# Fitting a nanobody to ribosomal protein uL22

The nanobody covers a mostly helical patch of uL22, a large ribosomal subunit protein from Myxococcia. Small and hydrophobic side chains share this surface with polar and charged ones.

Target sequence: MAQAVLRQFRESPRRLRVVAGMIRGKSVASALTILKLQQRKAAVVLTKVLNSAVANATENEKADADKLFVTRVCVDGGTVQRRFMPRAQGRANRLNRRTAHITVVVDLPEE

Starting nanobody: QVQLQESGGGLVQAGGSLRLSCAASGNISNSIMMGWYRQAPGKEREFVAAIYWLDFIRYADSVKGRFTISRDNAKNTVYLQMNSLKPEDTAVYYCASSAGSYWGQGTQVTVSS

In silico complex, binder last:
Amino acid sequence: MAQAVLRQFRESPRRLRVVAGMIRGKSVASALTILKLQQRKAAVVLTKVLNSAVANATENEKADADKLFVTRVCVDGGTVQRRFMPRAQGRANRLNRRTAHITVVVDLPEE
Amino acid sequence: QVQLQESGGGLVQAGGSLRLSCAASGNISNSIMMGWYRQAPGKEREFVAAIYWLDFIRYADSVKGRFTISRDNAKNTVYLQMNSLKPEDTAVYYCASSAGSYWGQGTQVTVSS
């Protein structure tokens, strides 16, 4: 089992979760092929995180990359909603600049 | 199954260069990882460099800036260009593939001071 984490990526968790769903449970080869076919910023970053997880597995755990599967893709919200500033007496402004934490885990099949 | 054969090792003076080659008997474009490891006498085998699918490349910290990995899919060959060699680089260098092949037989690199 190996993983990679990217914190505070400037993209909404919702958009990332759409692409994450396409690769969850796939072999690494299938996942990379799926990501290559997407032309979204979310696919580019997931490719980078997936490749990093694969590299950790092969370099540190000496796993055969051709046998790895994407066992987990977690996309968590990365930012607390920003406070309204600088007008303390003014109308509340909600700044919904979302970031995400991305975790990709790869492992050999359990069966 | 992919068979791997390393070549290009030898004796070189410190500061010199060598280019290692790893010829594969199968189609390496299907391999998610091709890379190089090395083992000095009395030490554990350590990672040197790898090239992953979509040209994602990793290097060990000890070789960054001095070594360059590349591949030629038409020749089914992975290269390791080693520049600014140091005596600490002396080892048997092994090619590895994620296509189910184990290590190649290795090629000796000796860097004299």

Numbering is sequential along each chain, with no antibody scheme applied. Every structure and every effect on binding here is computed, not measured. Each candidate edits the nanobody and is compared with the baseline, the best design so far.

## Asparagine in place of Ser31 and Arg58

How do neutral amides fare in CDR1 and CDR2? The calculation strongly disfavors them and finds no reliable binding pose. Ser31 only grazes target Asp66, but Arg58 rests on target Ala55, hydrogen-bonds to target Asn56 and forms a salt bridge with target Glu59. Losing that charge and reach is the likelier cause.

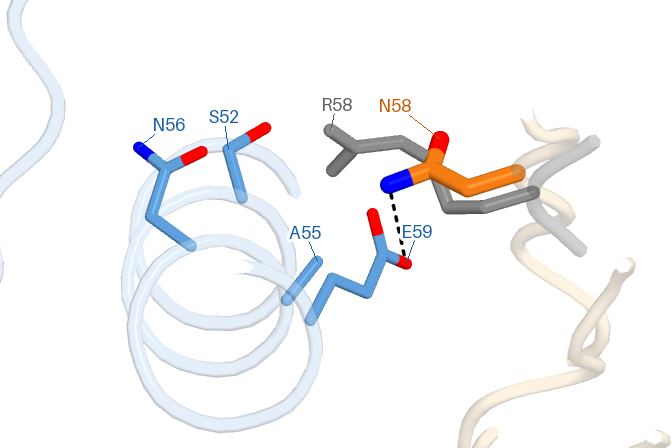
Asparagine in place of Arg58 near target Ala55, Asn56 and Glu59, with the old side chain gray, the new one orange and target residues blue. The close-ups each come from a single predicted structure, whose polar contacts are dashed; some don't hold up in repeat predictions, and the text doesn't count them.

## Tyrosine in place of Ile32, tryptophan in place of Tyr52

Is there room for more bulk? Predicted affinity is far lower, with no dependable pose. Ile32 in CDR1 fits against target Val28, Ala29 and Ala65. Tyr52 in CDR2 lies on target Val54, Ala55 and Thr58 and hydrogen-bonds to Thr58 and Glu59. Either larger side chain may crowd its site.

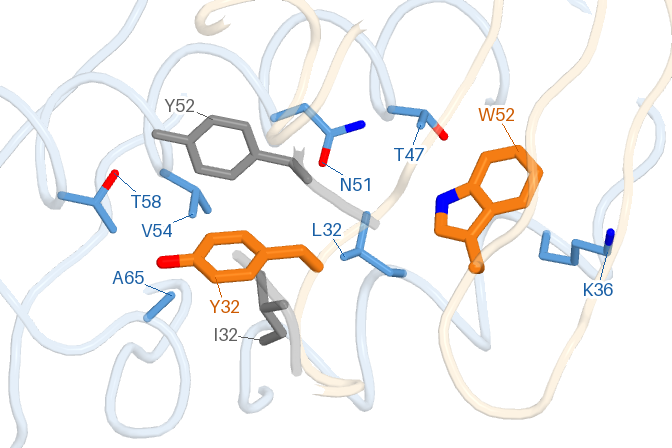
Tyrosine in place of Ile32 and tryptophan in place of Tyr52, with target Leu32, Val54, Thr58 and Ala65.

## Phenylalanine in place of Tyr52, glycine in place of Phe56

What if CDR2 sheds a hydroxyl and a ring? The pair is predicted to be severely deleterious, leaving the docking uncertain. Phenylalanine cannot make tyrosine's side-chain hydrogen bonds, and glycine cannot cover target Asn51 and Ser52 as Phe56 does. Either loss could be responsible.

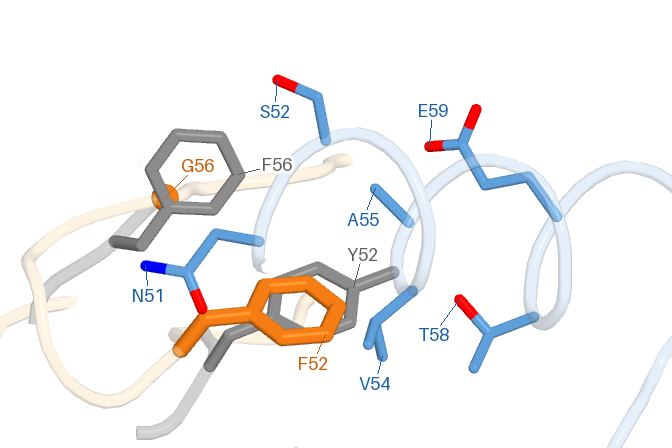
Phenylalanine in place of Tyr52 and glycine in place of Phe56, with target Asn51, Ser52, Thr58 and Glu59.

## Leucine in place of Ile32, tyrosine in place of Phe56, aspartate in place of Ser98

What comes of an edit in each CDR? The candidate is predicted to bind far more weakly, and no convincing pose emerges. The first two edits are conservative. Ser98 in CDR3, however, hydrogen-bonds to target Asp66, which could repel an incoming aspartate.

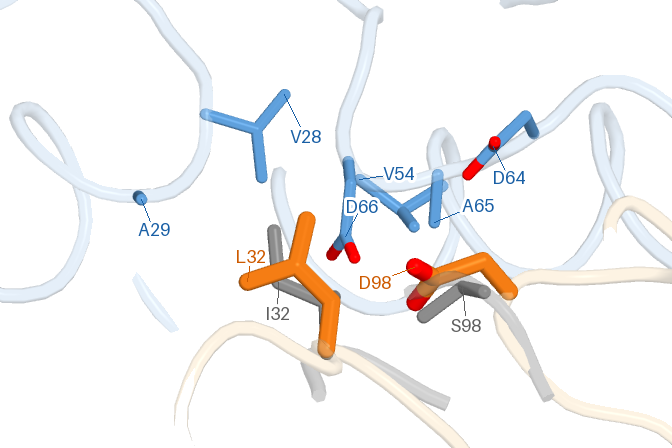
Leucine in place of Ile32 and aspartate in place of Ser98, laid onto the baseline pose near target Val28, Ala29 and Asp66.

## Aspartate in place of Tyr52, tyrosine in place of Phe56, leucine in place of Ser98

Does a more polar CDR2 go with a greasier CDR3? This combination is heavily disfavored by the calculation, with no trustworthy pose. Aspartate removes a packing ring and would bring negative charge near target Glu59, while leucine cannot reproduce serine's bond to target Asp66.

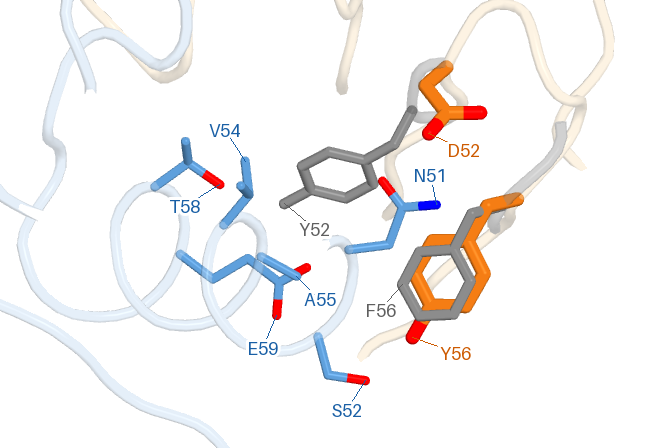
Aspartate in place of Tyr52 and tyrosine in place of Phe56, laid onto the baseline pose near target Asn51, Ala55 and Glu59.

## Leucine in place of Phe56 and Gly100

How are leucines received in CDR2 and CDR3? They are predicted to destabilize the complex greatly, and its arrangement becomes unclear. Leucine offers target Asn51 and Ser52 no flat ring. Gly100 has no consistent target contact, so any cost there might come from altered loop shape.

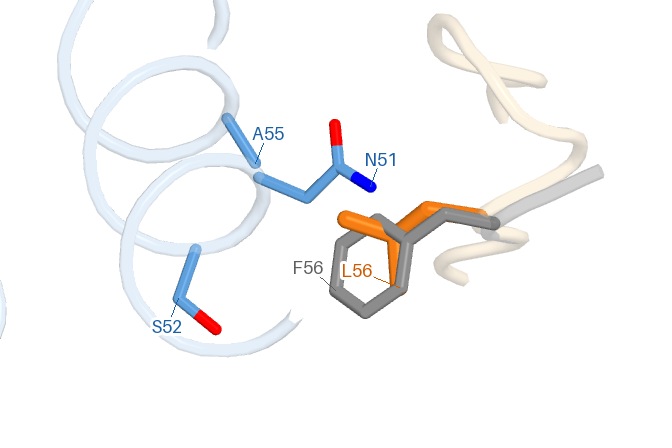
Leucine in place of Phe56, laid onto the baseline pose beside target Asn51, Ser52 and Ala55.

## Leucine in place of Tyr52, asparagine in place of Ser98

Can an aliphatic side chain and an amide serve here? Predicted affinity is lower. Leu52 packs against target Asn51, Val54 and Ala55 but lacks the hydrogen bonds to target Thr58 and Glu59. Asn98 still bonds to target Asp66 and adds a backbone bond with target Ala65. Those gains apparently fail to offset the losses, which include Ile32's backbone bond to target Asp66.

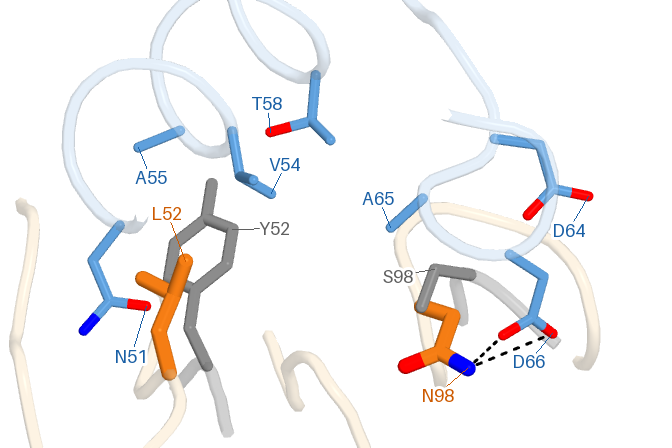
Leucine in place of Tyr52 and asparagine in place of Ser98, with target Val54, Thr58, Ala65 and Asp66.

## Serine in place of Tyr52, leucine in place of Phe56

Does CDR2 need these aromatic rings? Without them, modelled binding is much weaker and no pose is credible. Serine keeps a hydroxyl but is probably too short to reach target Thr58 and Glu59. Both edits also shrink the surface offered to the helix.

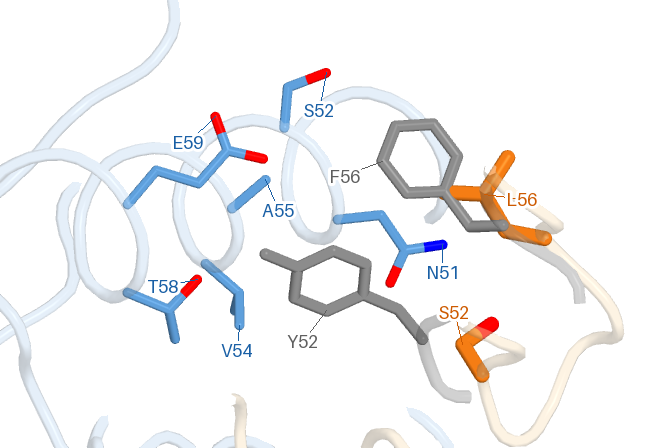
Serine in place of Tyr52 and leucine in place of Phe56, with target Asn51, Ala55, Thr58 and Glu59.

## Leucine in place of Met33, phenylalanine in place of Leu54, arginine in place of Ala99

What happens when all three loops change together? The set is predicted to be highly deleterious, with no secure placement on the target. Met33 and Ala99 merely brush target Ala65 and Asp64, respectively, and Leu54 leans on target Lys36. These modest contacts do not explain so large a drop.

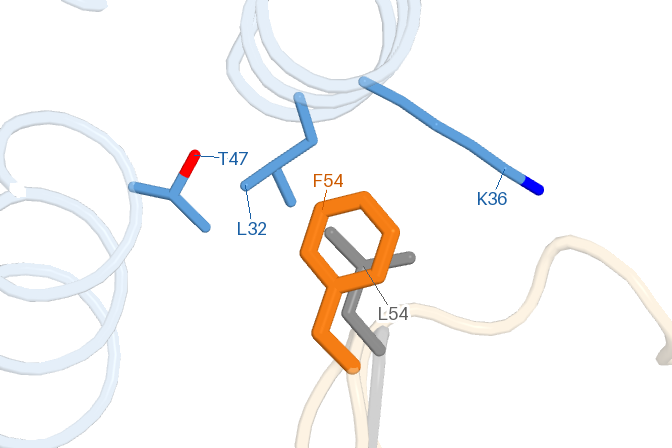
Phenylalanine in place of Leu54, with target Leu32, Lys36 and Thr47.

## Alanine in place of Ile32, leucine in place of Trp53

Do smaller hydrophobic side chains suffice? The calculation disfavors them. Ala32 keeps the backbone bond to target Asp66 but no longer reaches target Val28 or Ala29. Leu53 meets target Ala29 and Leu32 as tryptophan does, though with a smaller side chain. Thinner coverage of this nonpolar patch is a plausible cause.

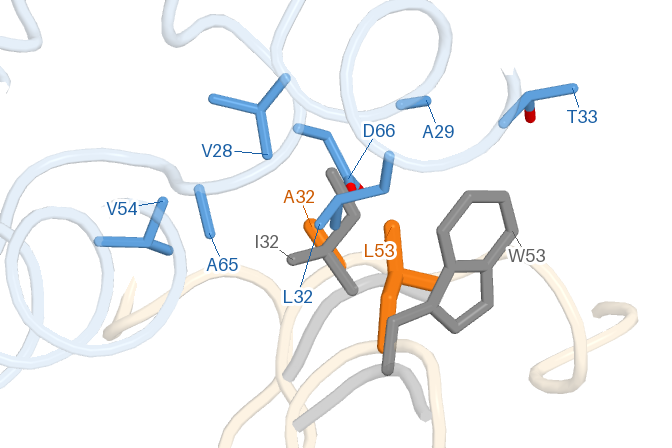
Alanine in place of Ile32 and leucine in place of Trp53, with target Val28, Ala29, Leu32 and Ala65.

## Phenylalanine in place of Leu54, tryptophan in place of Phe56

How does CDR2 do with more aromatic surface? This candidate is predicted to bind more tightly, and both edits enter the baseline. Phe54 reaches target Leu32 as well as Lys36. Trp56 lies on target Asn51 and Ala55, whereas phenylalanine covers Asn51 and Ser52. Framework Arg45 also gains a backbone hydrogen bond with target Lys62, while Arg58 loses its bond to target Asn56. Broader packing may explain the gain, though neither edit can be credited alone.

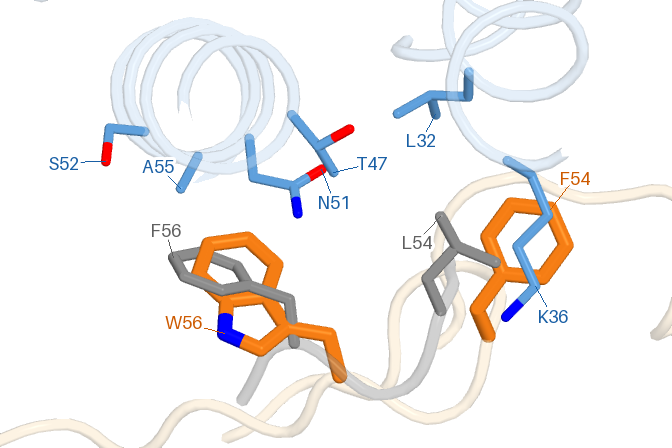
Tryptophan in place of Phe56 and phenylalanine in place of Leu54, with target Leu32, Lys36, Asn51 and Ala55.

## Leucine in place of Phe54, glycine in place of Ser101

What follows from restoring leucine while trimming CDR3? The pair is favored by the calculation and carried forward alongside Trp56. Leu54 keeps target Lys36 but not Leu32, and glycine gives up serine's packing and hydrogen bond with target Asp64. These losses do not explain the gain, but a shift in fit might. Ile32 now touches target Leu32, Tyr52 packs on target Glu59, and Trp53 makes a backbone bond with target Asn51, although other contacts lapse.

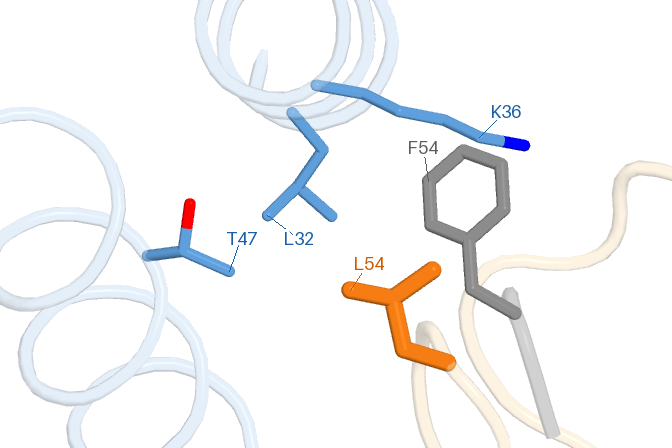
Leucine in place of Phe54, with target Leu32, Lys36 and Thr47.

## Tyrosine in place of Ile32, asparagine in place of Trp53

Can a ring added in CDR1 balance one removed from CDR2? Predicted affinity falls steeply, and the pose is unresolved. Tyrosine may be too bulky for Ile32's niche among target Val28, Ala29, Leu32 and Ala65. Small, polar asparagine seems a poor substitute for Trp53 against target Leu32 and Lys36.

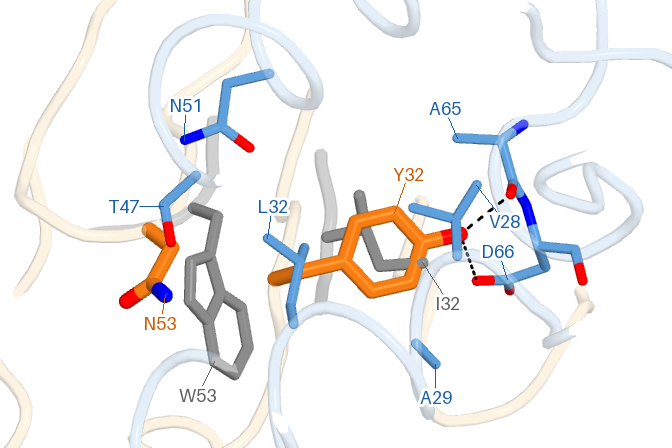
Tyrosine in place of Ile32 and asparagine in place of Trp53, with target Val28, Ala29, Leu32 and Asn51.

## Threonine in place of Ile32, asparagine in place of Tyr52, glycine in place of Arg58

How do shorter side chains perform across CDR1 and CDR2? They are predicted to destabilize the complex sharply, yielding no reliable pose. Threonine brings a hydroxyl to a nonpolar site, asparagine lacks tyrosine's ring and reach, and glycine removes the salt bridge to target Glu59. Any of these could contribute.

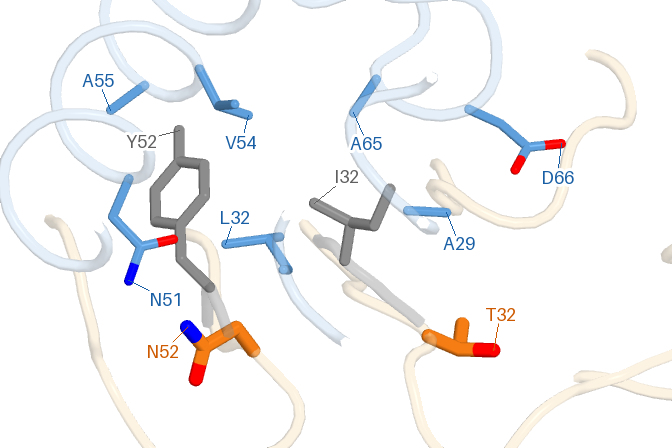
Asparagine in place of Tyr52 and threonine in place of Ile32, laid onto the baseline pose near target Ala29, Val54 and Ala65.

## Phenylalanine in place of Leu54, glycine in place of Ser97 and Ser98

Does the ring at 54 suit a leaner CDR3? The combination is predicted to be beneficial, and all three edits join the baseline. Phe54 meets target Lys36 just as leucine does. Position 97 has no regular target contact before or after, and Gly98 only skims target Asp64 and Asp66, where serine packs on target Ala65.

The glycines may help CDR1 settle, since Ser31 and the Ile32 backbone now hydrogen-bond to target Asp66. Trp53 also regains target Ala29 while losing its bond to target Asn51.

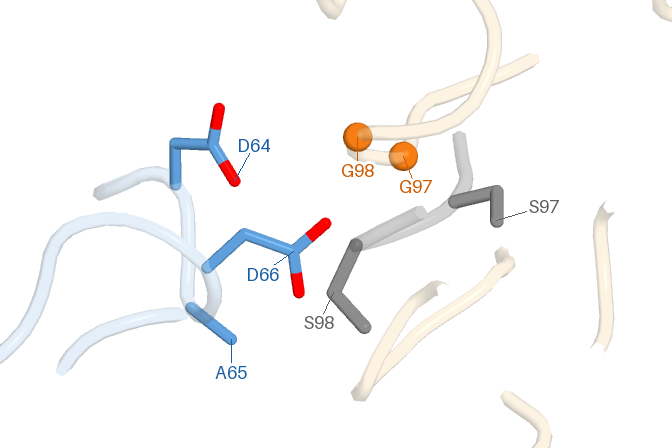
Glycine in place of Ser97 and Ser98, beside target Asp64, Ala65 and Asp66.

## Methionine in place of Ile32 and Tyr102, asparagine in place of Trp56

What do flexible chains and an amide bring? The candidate is predicted to bind much more weakly. Met32 keeps isoleucine's contacts and adds packing on target Leu32 and Asp66. Asn56, however, only grazes target Asn51 and leaves Ala55. Met102 loses tyrosine's packing on target Asp64 and its hydrogen bond to the target Ala63 backbone. Removing the aromatics probably outweighs the gains, including new backbone bonds from Gly100 and Gly101 to target Asp64.

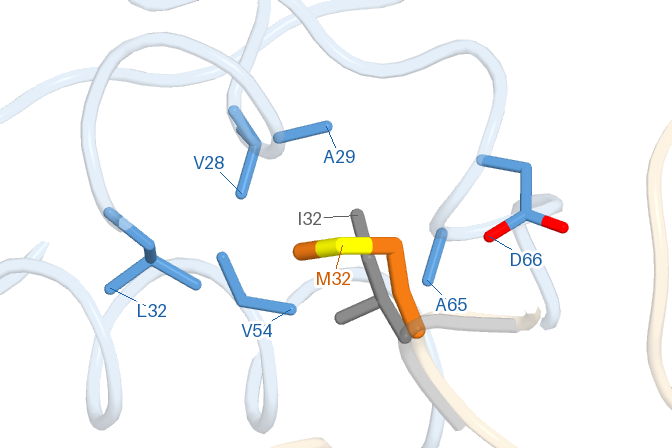
Methionine in place of Ile32, with target Val28, Ala29, Leu32, Ala65 and Asp66.

## What the predictions favor on uL22

The best design has phenylalanine in place of Leu54, tryptophan in place of Phe56, and glycine in place of Ser97, Ser98 and Ser101. Its interface is modelled with confidence, and its predicted affinity is far higher than the starting nanobody's.

Final nanobody: QVQLQESGGGLVQAGGSLRLSCAASGNISNSIMMGWYRQAPGKEREFVAAIYWFDWIRYADSVKGRFTISRDNAKNTVYLQMNSLKPEDTAVYYCAGGAGGYWGQGTQVTVSS

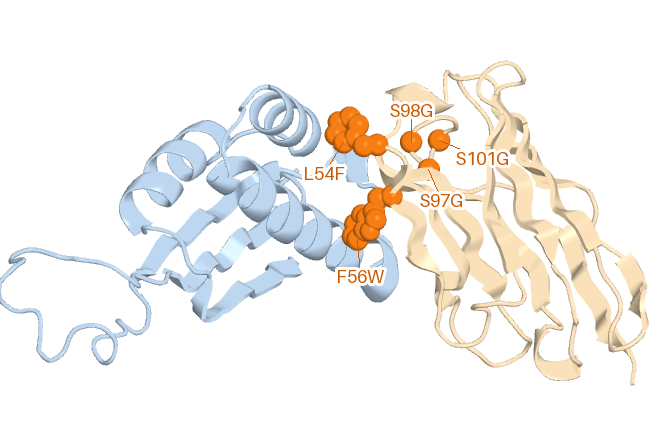
The final complex, with the target pale blue, the nanobody pale orange and side chains that differ from the start as orange spheres.

Since edits always come in groups, preferences at single positions are inferences. The predictions favor mid-sized, hydrophobic Ile32 against target Val28, Ala29 and Ala65, with broad Trp53 over target Ala29 and Leu32. Tyr52 supplies both a ring for target Val54 and Ala55 and hydrogen bonds to target Thr58 and Glu59, while positively charged Arg58 pairs with that glutamate. A large aromatic at 56 covers target Asn51 and Ala55, and either leucine or phenylalanine at 54 can rest on target Lys36.

Around the target's loop, the calculations favor the CDR3 glycines as a group, with Tyr102 retained against target Ala63 and Asp64 and Ser31 bonding to target Asp66. The framework contributes too: Tyr37, Arg45 and Trp103 engage target Lys62, and Phe47 packs on target Glu59.

The predictions argue against replacing Ile32, Tyr52, Trp53 or Arg58, shrinking position 56, or placing acidic side chains near target Glu59 and Asp66.